# Designing an antibody Fv against a DUF3558 domain-containing protein

The target, a DUF3558 domain-containing protein from Antrihabitans stalagmiti: MGGASVQESAAAATQFGAFYGECGSIDTAAVVQITGYSGLELVANNGIKCRWETPTGSPYVMFTWFRGSPFEREREVAIRSGKIVEDIEIDGHRAFTSAADGICQVGIADGADFIHWLVRTDTTGVAAASCDTAIGLGERTIGA

The starting Fv, with VH and VL each numbered sequentially: VH: QVQLQQSGPDVVRPGVSVKISCKGSGYTFTSRAMHWVKQSHAKSLEWIGVIYPNSGETKYNQKFKGKAAITVDKSSSTAYLELARLTSEDSAIYYCASMSGAHDVHYWGQGTSVTVSS VL: DIVLTQSPATLSVTPGDSVSLSCRASQTIYNRLHWYQQKSHESPRLLIKYANRLESGIPSRFSGSGSGTDFTLSINSVETEDFGMYFCQQSYTTTYTFGAGTKLELK

Co-folded model of the target and the binder:
């Protein structure tokens, strides 16, 4: 039905950002290199949502690509939930970090898409953990 | 070292346009958004808008829509602010600024004075 | 638009005094409030980001507090190089806004 309207449907590639490939074109070796977490194995992968974890389940790393999810809404949700949110830019793309309870998340805008990385450390209760590893994953994804 | 170098002062007559430049050096120009800020003689600061150099996307303070145009030339690592149909109310100091970025501190240009004189 | 109201407009002090500058937002901006210093004939300089995070290289006599709508910049034992204008700025919305400033001057 949408084809006759010639509208830029949400599924049309020209409405969304670039397709970054499976798991943002980031393989397990790169995740280990960037995070420093040895023993991570890819345990879930549908191409746009990928999870790496150790055999015990922690630490873990997640990639999610949200097509059609507005950056401003995701940023506002993070701010209103009381997390530590900083506005940043990654390779000229608008981005933010969101940190709480040993987890750091990076959200990145690319057109109508929202690219998301989450890094959970194996140290519970370390709320002030640096977001540098999640930022590095975002940089690898966007700069690829 | 990161540096934002702005063009020199302009004294212009009402009704014309002026184009202010801001050259960034010491960093990857396209990795940071460029903001423009007006400071009037009352010392107040007003955010004009921002450009994201990689995509060319801009956002403007509603007050400056139709007055200001922000552009970038990536090959020369230079951002521009063009002000149209100048009046005496446009007389101010205009700053470019990098106000966010991964792993970065904030940087401001030295300011460009625009004086609209009849 | 989010209006930021700074008070007082002018503070006249003697070096060594401790002072507090106020910034009030017209709606909650959570912790998205930043403080700048501008000395005569200089560009603004970021002092504090996200209400209470001191920028690298800024003396520890500067501190920030508050959240929501009410924010404070404190200077413990003012030094002569601290005289100048102080502005607050919000980044909660895409359209950044600034307060009108507080002038810190020698009594």
């Amino acid at each position: 039905m949408g084809g006759a309207s010639v509208q830029e449907s949400a599924a049309a590639a020209t409405q969304f950002g670039a397709f970054y490939g499976e798991c943002g074109s980031i393989d397990t070796a790169a995740v280990v290199q960037i995070t420093g977490y040895s023993g991570l194995e890819l345990v879930a992968n549908n191409g746009i949502k990928c999870r790496w974890e150790t055999p015990t389940g922690s630490p873990y790393v997640m990639f999610t690509w949200f097509r059609g999810s507005p950056f401003e809404r995701e940023r506002e949700v993070a701010i209103r939930s009381g997390k530590i949110v900083e506005d940043i830019e990654i390779d000229g793309h608008r981005a933010f970090t969101s940190a709480a309870d040993g987890i750091c998340q990076v959200g990145i805008a690319d057109g109508a898409d929202f690219i998301h990385w989450l890094v959970r450390t194996d140290t519970t209760g370390v709320a002030a953990a640096s977001c540098d590893t999640a930022i590095g994953l975002g940089e690898r994804t966007i700069g690829a | 070292q990161v540096q934002l170098q702005q063009s020199g002062p302009d004294v212009v007559r009402p009704g014309v346009s002026v184009k202010i430049s801001c050259k960034g050096s010491g960093y990857t120009f396209t990795s940071r958004a460029m903001h423009w800020v007006k400071q009037s003689h009352a010392k107040s600061l007003e955010w004009i808008g921002v450009i994201y150099p990689n995509s060319g996307e801009t956002k403007y303070n509603q007050k400056f829509k139709g007055k200001a145009a922000i552009t970038v030339d990536k090959s020369s690592s230079t951002a521009y602010l063009e002000l149209a149909r100048l009046t005496s109310e446009d007389s101010a100091i205009y700053y470019c600024a990098s106000m966010s970025g991964a792993h970065d501190v904030h940087y401001w240009g030295q300011g460009t004075s625009v004086t609209v004189s009849s | 638009d989010i209006v930021l109201t700074q008070s007082p407009a002018t503070l006249s002090v003697t070096p060594g005094d401790s002072v507090s500058l106020s910034c009030r937002a017209s709606q909650t901006i959570y912790n998205r409030l930043h403080w700048y210093q501008q000395k005569s004939h200089e560009s603004p300089r970021l002092l504090i980001k996200y209400a209470n995070r001191l920028e690298s290289g800024i003396p520890s006599r500067f501190s920030g507090s508050g959240s929501g709508t009410d924010f404070t910049l404190s200077i413990n034992s003012v030094e002569t190089e601290d005289f100048g204008m102080y502005f607050c700025q919000q980044s909660y919305t895409t359209t950044y806004t600034f307060g009108a400033g507080t002038k810190l001057e020698l009594k």

Every structure and binding outcome here is computed, not measured.

## CDR-H1 and the target's loop

Problem: True or false: relative to the starting design, our first reference, VH S31R is predicted to favor binding.

Solution: False; it is predicted to disfavor binding. VH Ser31 makes a backbone-to-backbone hydrogen bond with Gly92 in a target loop. With arginine, no reliable pose emerges. Arginine has the same backbone groups, so its long side chain may be hard to accommodate at such close range.

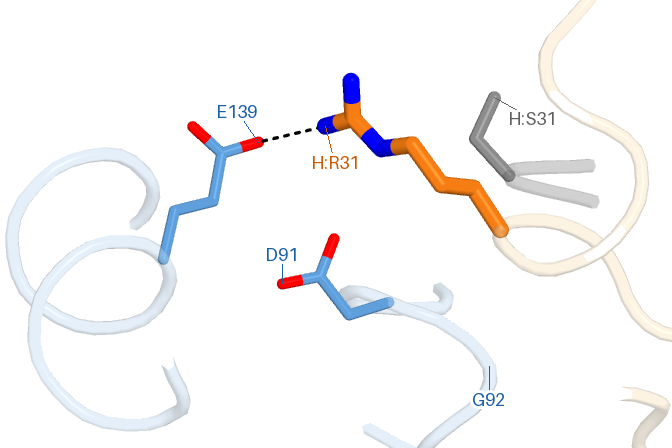
VH S31R near target Asp91, Gly92 and Glu139, with the old side chain gray, the new one orange and target residues blue. These views use one predicted model apiece and draw its polar contacts as dashes; the discussion ignores those that don't recur across predictions.

## Loops facing the target's strands and helix

Problem: Report the expected binding outcome of VH G101F with VL Y50M, relative to the reference.

Solution: Likely much impaired. VH Gly101, in CDR-H3, only grazes target Ile88 and Glu89. VL Tyr50, in CDR-L2, rests against target Glu86 and hydrogen-bonds to the Asp87 backbone. The variant has no dependable pose. Added bulk or the missing hydroxyl could be responsible, but the pair cannot separate them.

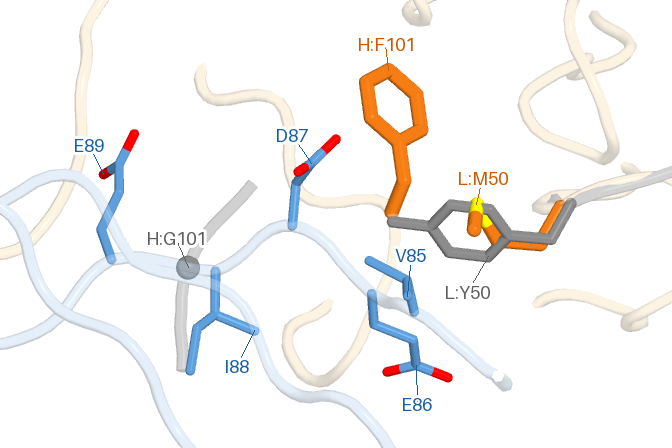
VL Y50M and VH G101F overlaid on the reference pose, beside target Val85 through Glu89.

Problem: I'd welcome your opinion on whether VL Y30W pushes predicted affinity up or down.

Solution: Down, sharply. VL Tyr30, in CDR-L1, lies against Ile79 and Arg80 on a target helix. Tryptophan leaves the placement uncertain, suggesting that a larger aromatic ring fits this surface less well.

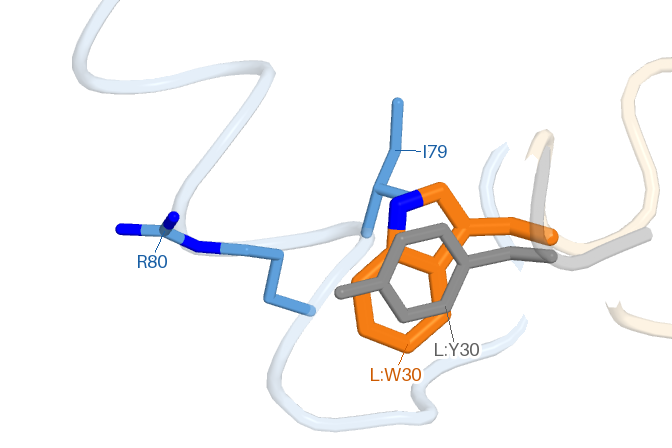
VL Y30W overlaid on the reference pose, beside target Ile79 and Arg80.

Problem: Could you tell me how modelled binding shifts, if at all, with VH Y52R and VH G101P?

Solution: It shifts far downward, and no convincing complex forms. VH Tyr52, in CDR-H2, normally packs against target Arg94, where arginine would bring like charges together. Proline at VH 101 would also restrict a flexible backbone. Either could explain the result.

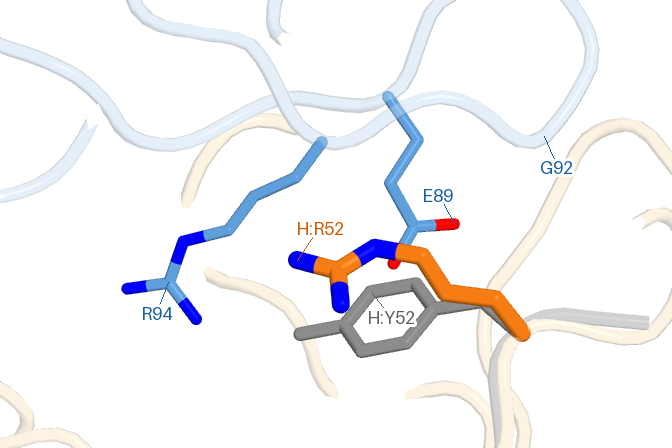
VH Y52R overlaid on the reference pose, near target Glu89, Gly92 and Arg94.

## CDR-L3 and CDR-H3

Problem: True or false: relative to the reference, VL Y92E is predicted to favor binding.

Solution: False; it is predicted to disfavor binding strongly. VL Tyr92 grips the target helix, hydrogen-bonding to Glu76, packing against Ile79 and bonding to Arg75 through its own backbone. Glutamate gives no trustworthy pose, plausibly because it removes the ring and puts negative charge near Glu76.

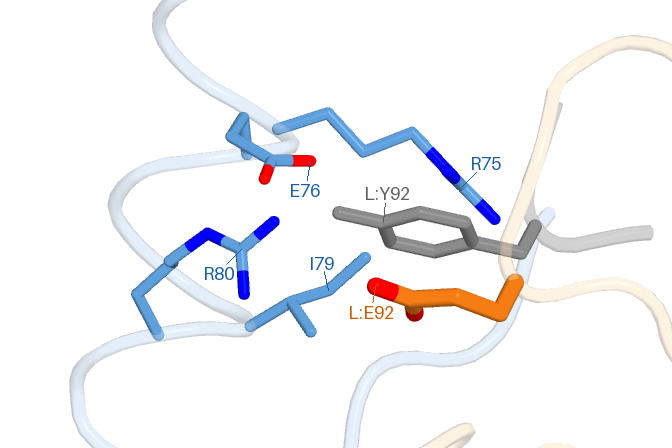
VL Y92E with target Arg75, Glu76, Ile79 and Arg80.

Problem: Report the expected binding outcome of VH A102P relative to the reference.

Solution: Likely much impaired. VH Ala102 only brushes target Ile88 and Glu89, yet proline leaves the complex poorly defined. Such light contacts do not explain the loss; proline may distort CDR-H3.

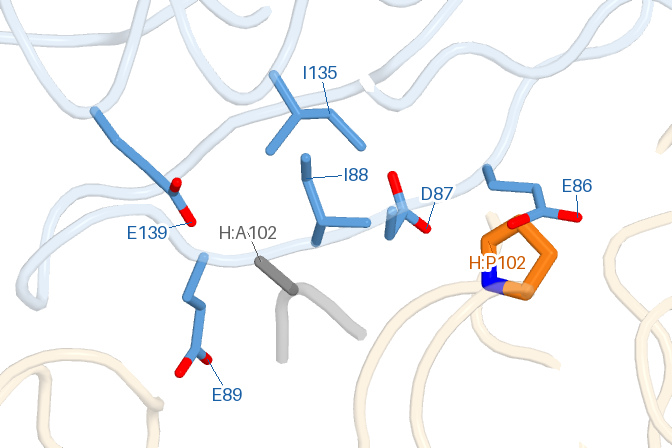
VH A102P overlaid on the reference pose, near target Glu86 through Glu89, Ile135 and Glu139.

## CDR-H2 and CDR-L2

Problem: I'd welcome your opinion on whether VH Y52F with VH N54G pushes predicted affinity up or down.

Solution: Up, by a wide margin, and this variant becomes the reference. VH Phe52 keeps the packing against target Arg94 and adds Glu89. Where VH Asn54 hydrogen-bonded to the target's Asp91 backbone, Gly54 bonds backbone to backbone with Gly92. VH Ser55 gains a similar bond to Gly92 and packs against target His93, while VH Ala33 gains packing against Glu89. Glycine may let the loops nestle closer, though this variant alone cannot divide the credit.

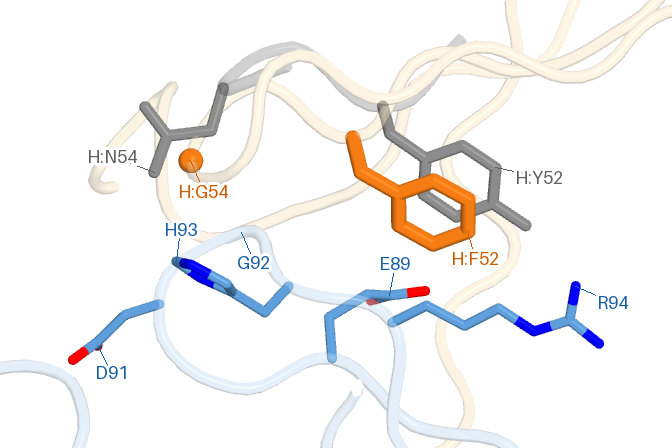
VH Y52F and VH N54G with target Glu89 and Asp91 through Arg94.

Problem: Could you tell me how modelled binding shifts, if at all, with VL Y50F?

Solution: It shifts far downward. VL Phe50 still packs against target Glu86 but, lacking a hydroxyl, loses the bond to the Asp87 backbone. VH Ser31, Gly54 and Ser55 also lose their bonds to target Gly92, while VH His103 gains one to target Asp132. The hydroxyl seems to help align the whole Fv.

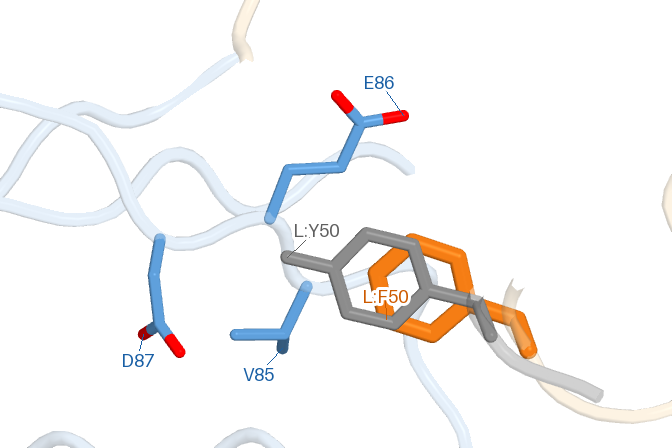
VL Y50F with target Val85, Glu86 and Asp87.

## Around the target's acidic strand

Problem: True or false: relative to the reference, VH H103Y is predicted to favor binding.

Solution: False; it is predicted to disfavor binding strongly. VH His103 packed against target Ile135 in the starting design but has no stable contact in the reference. Tyrosine nevertheless yields no reliable pose, and the contacts do not reveal why.

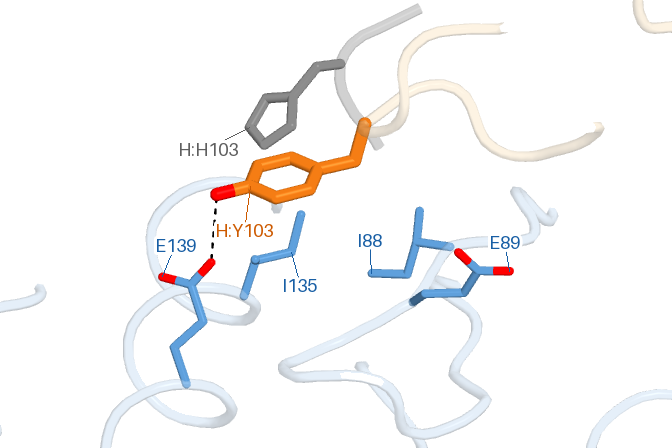
VH H103Y near target Ile88, Glu89, Ile135 and Glu139.

Problem: Report the expected binding outcome of VL Y50W relative to the reference.

Solution: Likely much impaired, with no settled pose. Tryptophan can donate a hydrogen bond, but from a different place on a larger ring. It probably cannot reproduce both tyrosine's packing against target Glu86 and its bond to the Asp87 backbone.

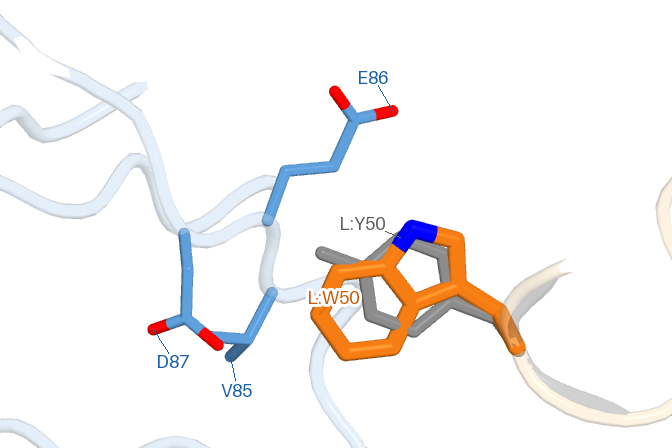
VL Y50W overlaid on the reference pose, beside target Val85, Glu86 and Asp87.

## CDR-H1 and CDR-L1

Problem: I'd welcome your opinion on whether VH S31Y with VL R32K pushes predicted affinity up or down.

Solution: Down, steeply, and the Fv docks differently. VH Tyr31 packs against and hydrogen-bonds to target Glu139, replacing serine's bond to Gly92. In the reference, VL Arg32 forms a salt bridge with target Asp87, bonds to the Val85 backbone and packs against Ile79, despite the like charge of nearby Arg75. VL Lys32 keeps only the packing, bonding instead to the backbones of target Ile79, Ser81 and Lys83. Neither substitution can be blamed alone.

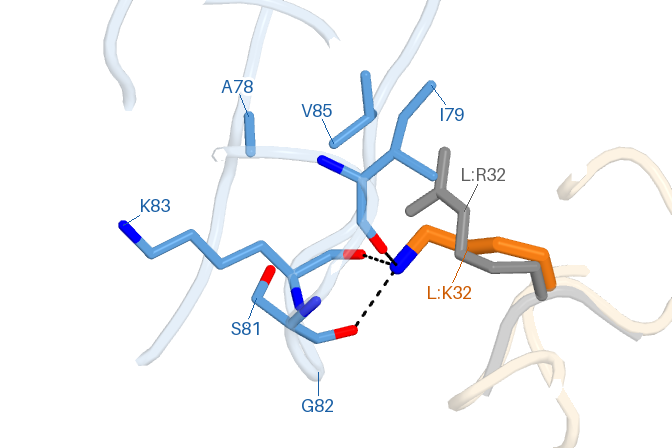
VL R32K, with the reference overlaid on the new pose, near target Ile79, Ser81, Lys83 and Val85.

Problem: Could you tell me how modelled binding shifts, if at all, with VL Y30K?

Solution: It shifts far downward, leaving no credible pose. Lysine removes the ring that lies against target Ile79 and Arg80 and brings positive charge near that arginine. Since tryptophan also fares poorly, this site appears to need tyrosine's particular size and shape.

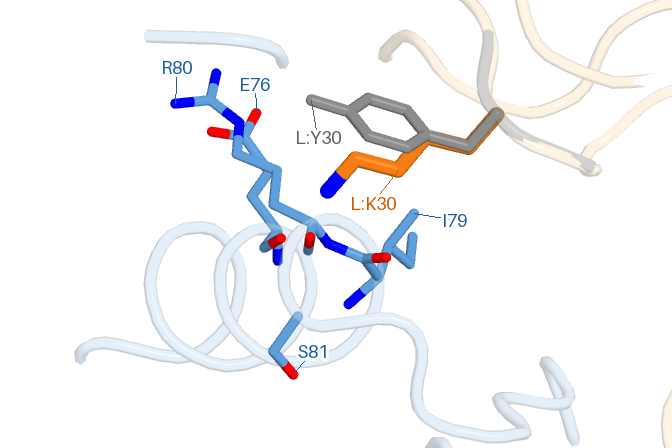
VL Y30K overlaid on the reference pose, near target Glu76, Ile79, Arg80 and Ser81.

## CDR-H3 along the strand

Problem: True or false: relative to the reference, VH S100I is predicted to favor binding.

Solution: False; predicted binding is essentially unaffected. VH Ser100 hydrogen-bonds to target Glu89, whereas isoleucine packs against target Asp87. One contact may compensate for the other, and the reference keeps serine.

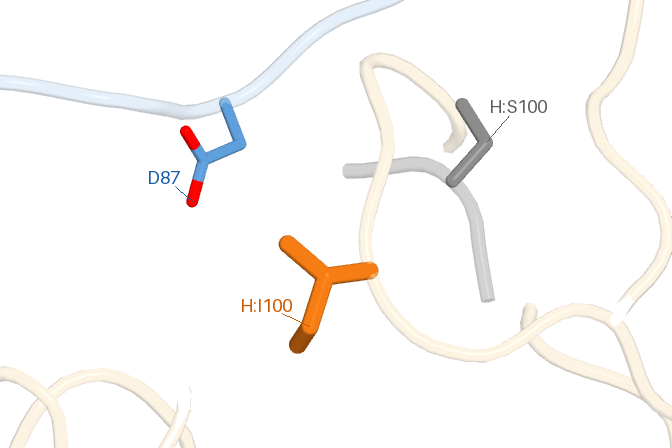
VH S100I, with the reference overlaid on the new pose, beside target Asp87.

Problem: Report the expected binding outcome of VH G101L relative to the reference.

Solution: Likely much impaired. VH Gly101 lightly touches target Asp87 and Ile88, while leucine finds no lasting contact. The pose shifts, VH Ala33 and Phe52 lose their packing against target Glu89, and VH Ser55 loses its bond to Gly92. Glycine's small size or flexibility probably matters, consistent with the paired variants carrying phenylalanine or proline here.

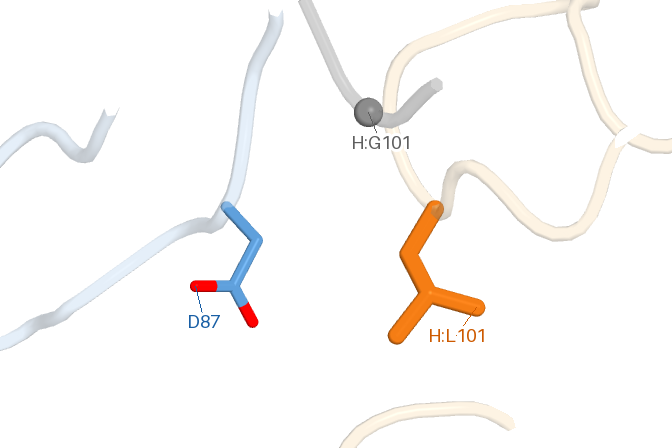
VH G101L near target Asp87.

## CDR-H2 against the target's loop

Problem: I'd welcome your opinion on whether VH F52N with VH G54S pushes predicted affinity up or down.

Solution: Far down, with no dependable pose. Asparagine removes the ring that packs against target Glu89 and Arg94, and serine adds a side chain where glycine bonds to target Gly92. Either or both may loosen the fit.

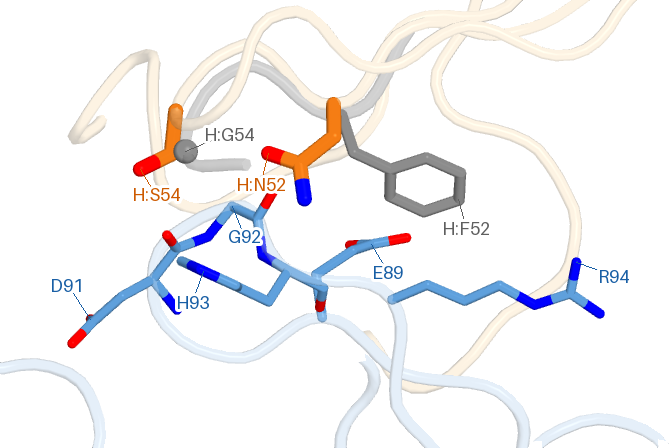
VH F52N and VH G54S overlaid on the reference pose, beside target Glu89 and Asp91 through Arg94.

Problem: Could you tell me how modelled binding shifts, if at all, with VH F52Y?

Solution: It shifts upward, and this variant becomes the reference. VH Tyr52 packs against target Glu89 and Arg94 just as phenylalanine does, so its contacts do not explain the gain, though a hydroxyl may suit these charged neighbors. With tyrosine restored, only VH N54G separates this design from the start, which credits the earlier improvement to glycine.

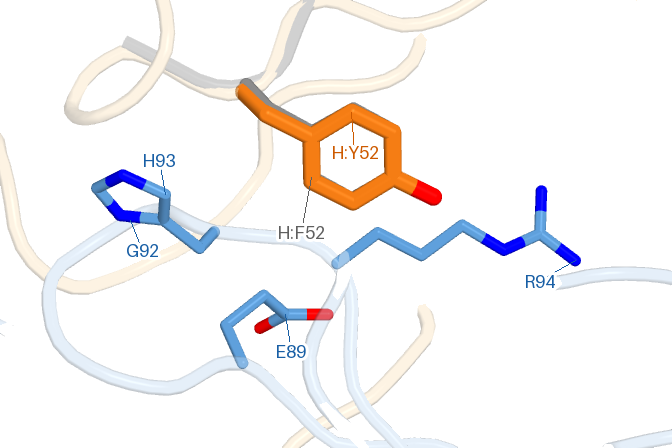
VH F52Y with target Glu89, Gly92, His93 and Arg94.

## What this target wants

The best design carries VH N54G alone, has a confidently modelled interface and is predicted to bind far better than the start: VH: QVQLQQSGPDVVRPGVSVKISCKGSGYTFTSRAMHWVKQSHAKSLEWIGVIYPGSGETKYNQKFKGKAAITVDKSSSTAYLELARLTSEDSAIYYCASMSGAHDVHYWGQGTSVTVSS VL: DIVLTQSPATLSVTPGDSVSLSCRASQTIYNRLHWYQQKSHESPRLLIKYANRLESGIPSRFSGSGSGTDFTLSINSVETEDFGMYFCQQSYTTTYTFGAGTKLELK

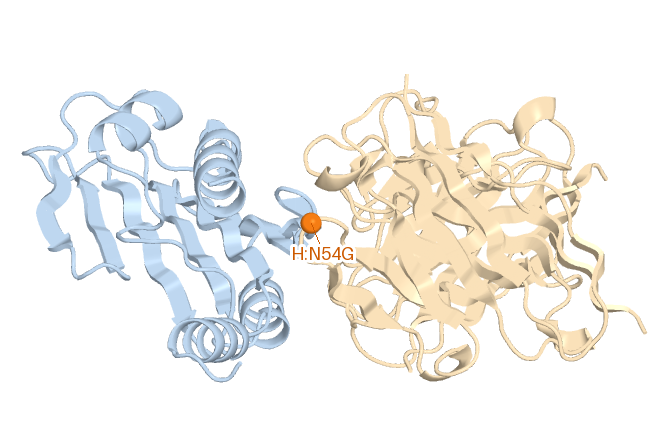
The final complex, with the target pale blue, the binder pale orange and the site that differs from the start as orange spheres.

At the target's Gly92 loop, the predictions favor close backbone contact from VH Thr30, Ser31, Gly54 and Ser55. Position 54 does best as glycine, and position 31 as a small residue. VH 52 needs an aromatic ring, preferably tyrosine, against target Glu89 and Arg94.

Along the acidic strand, they favor VL Tyr50, whose hydroxyl reaches the target's Asp87 backbone. VL Arg32 and Arg53 form salt bridges with target Asp87 and Glu86 respectively, although neither is tested alone. On the helix, they favor VL Tyr30 and Tyr92 against target Ile79 and its charged neighbors.

VH 100 tolerates serine or isoleucine, but the rest of the tested CDR-H3 is best left as Gly101, Ala102 and His103. The predictions argue against proline or added bulk at those three positions, against charged replacements for the interface tyrosines, and against treating one aromatic ring as equivalent to another.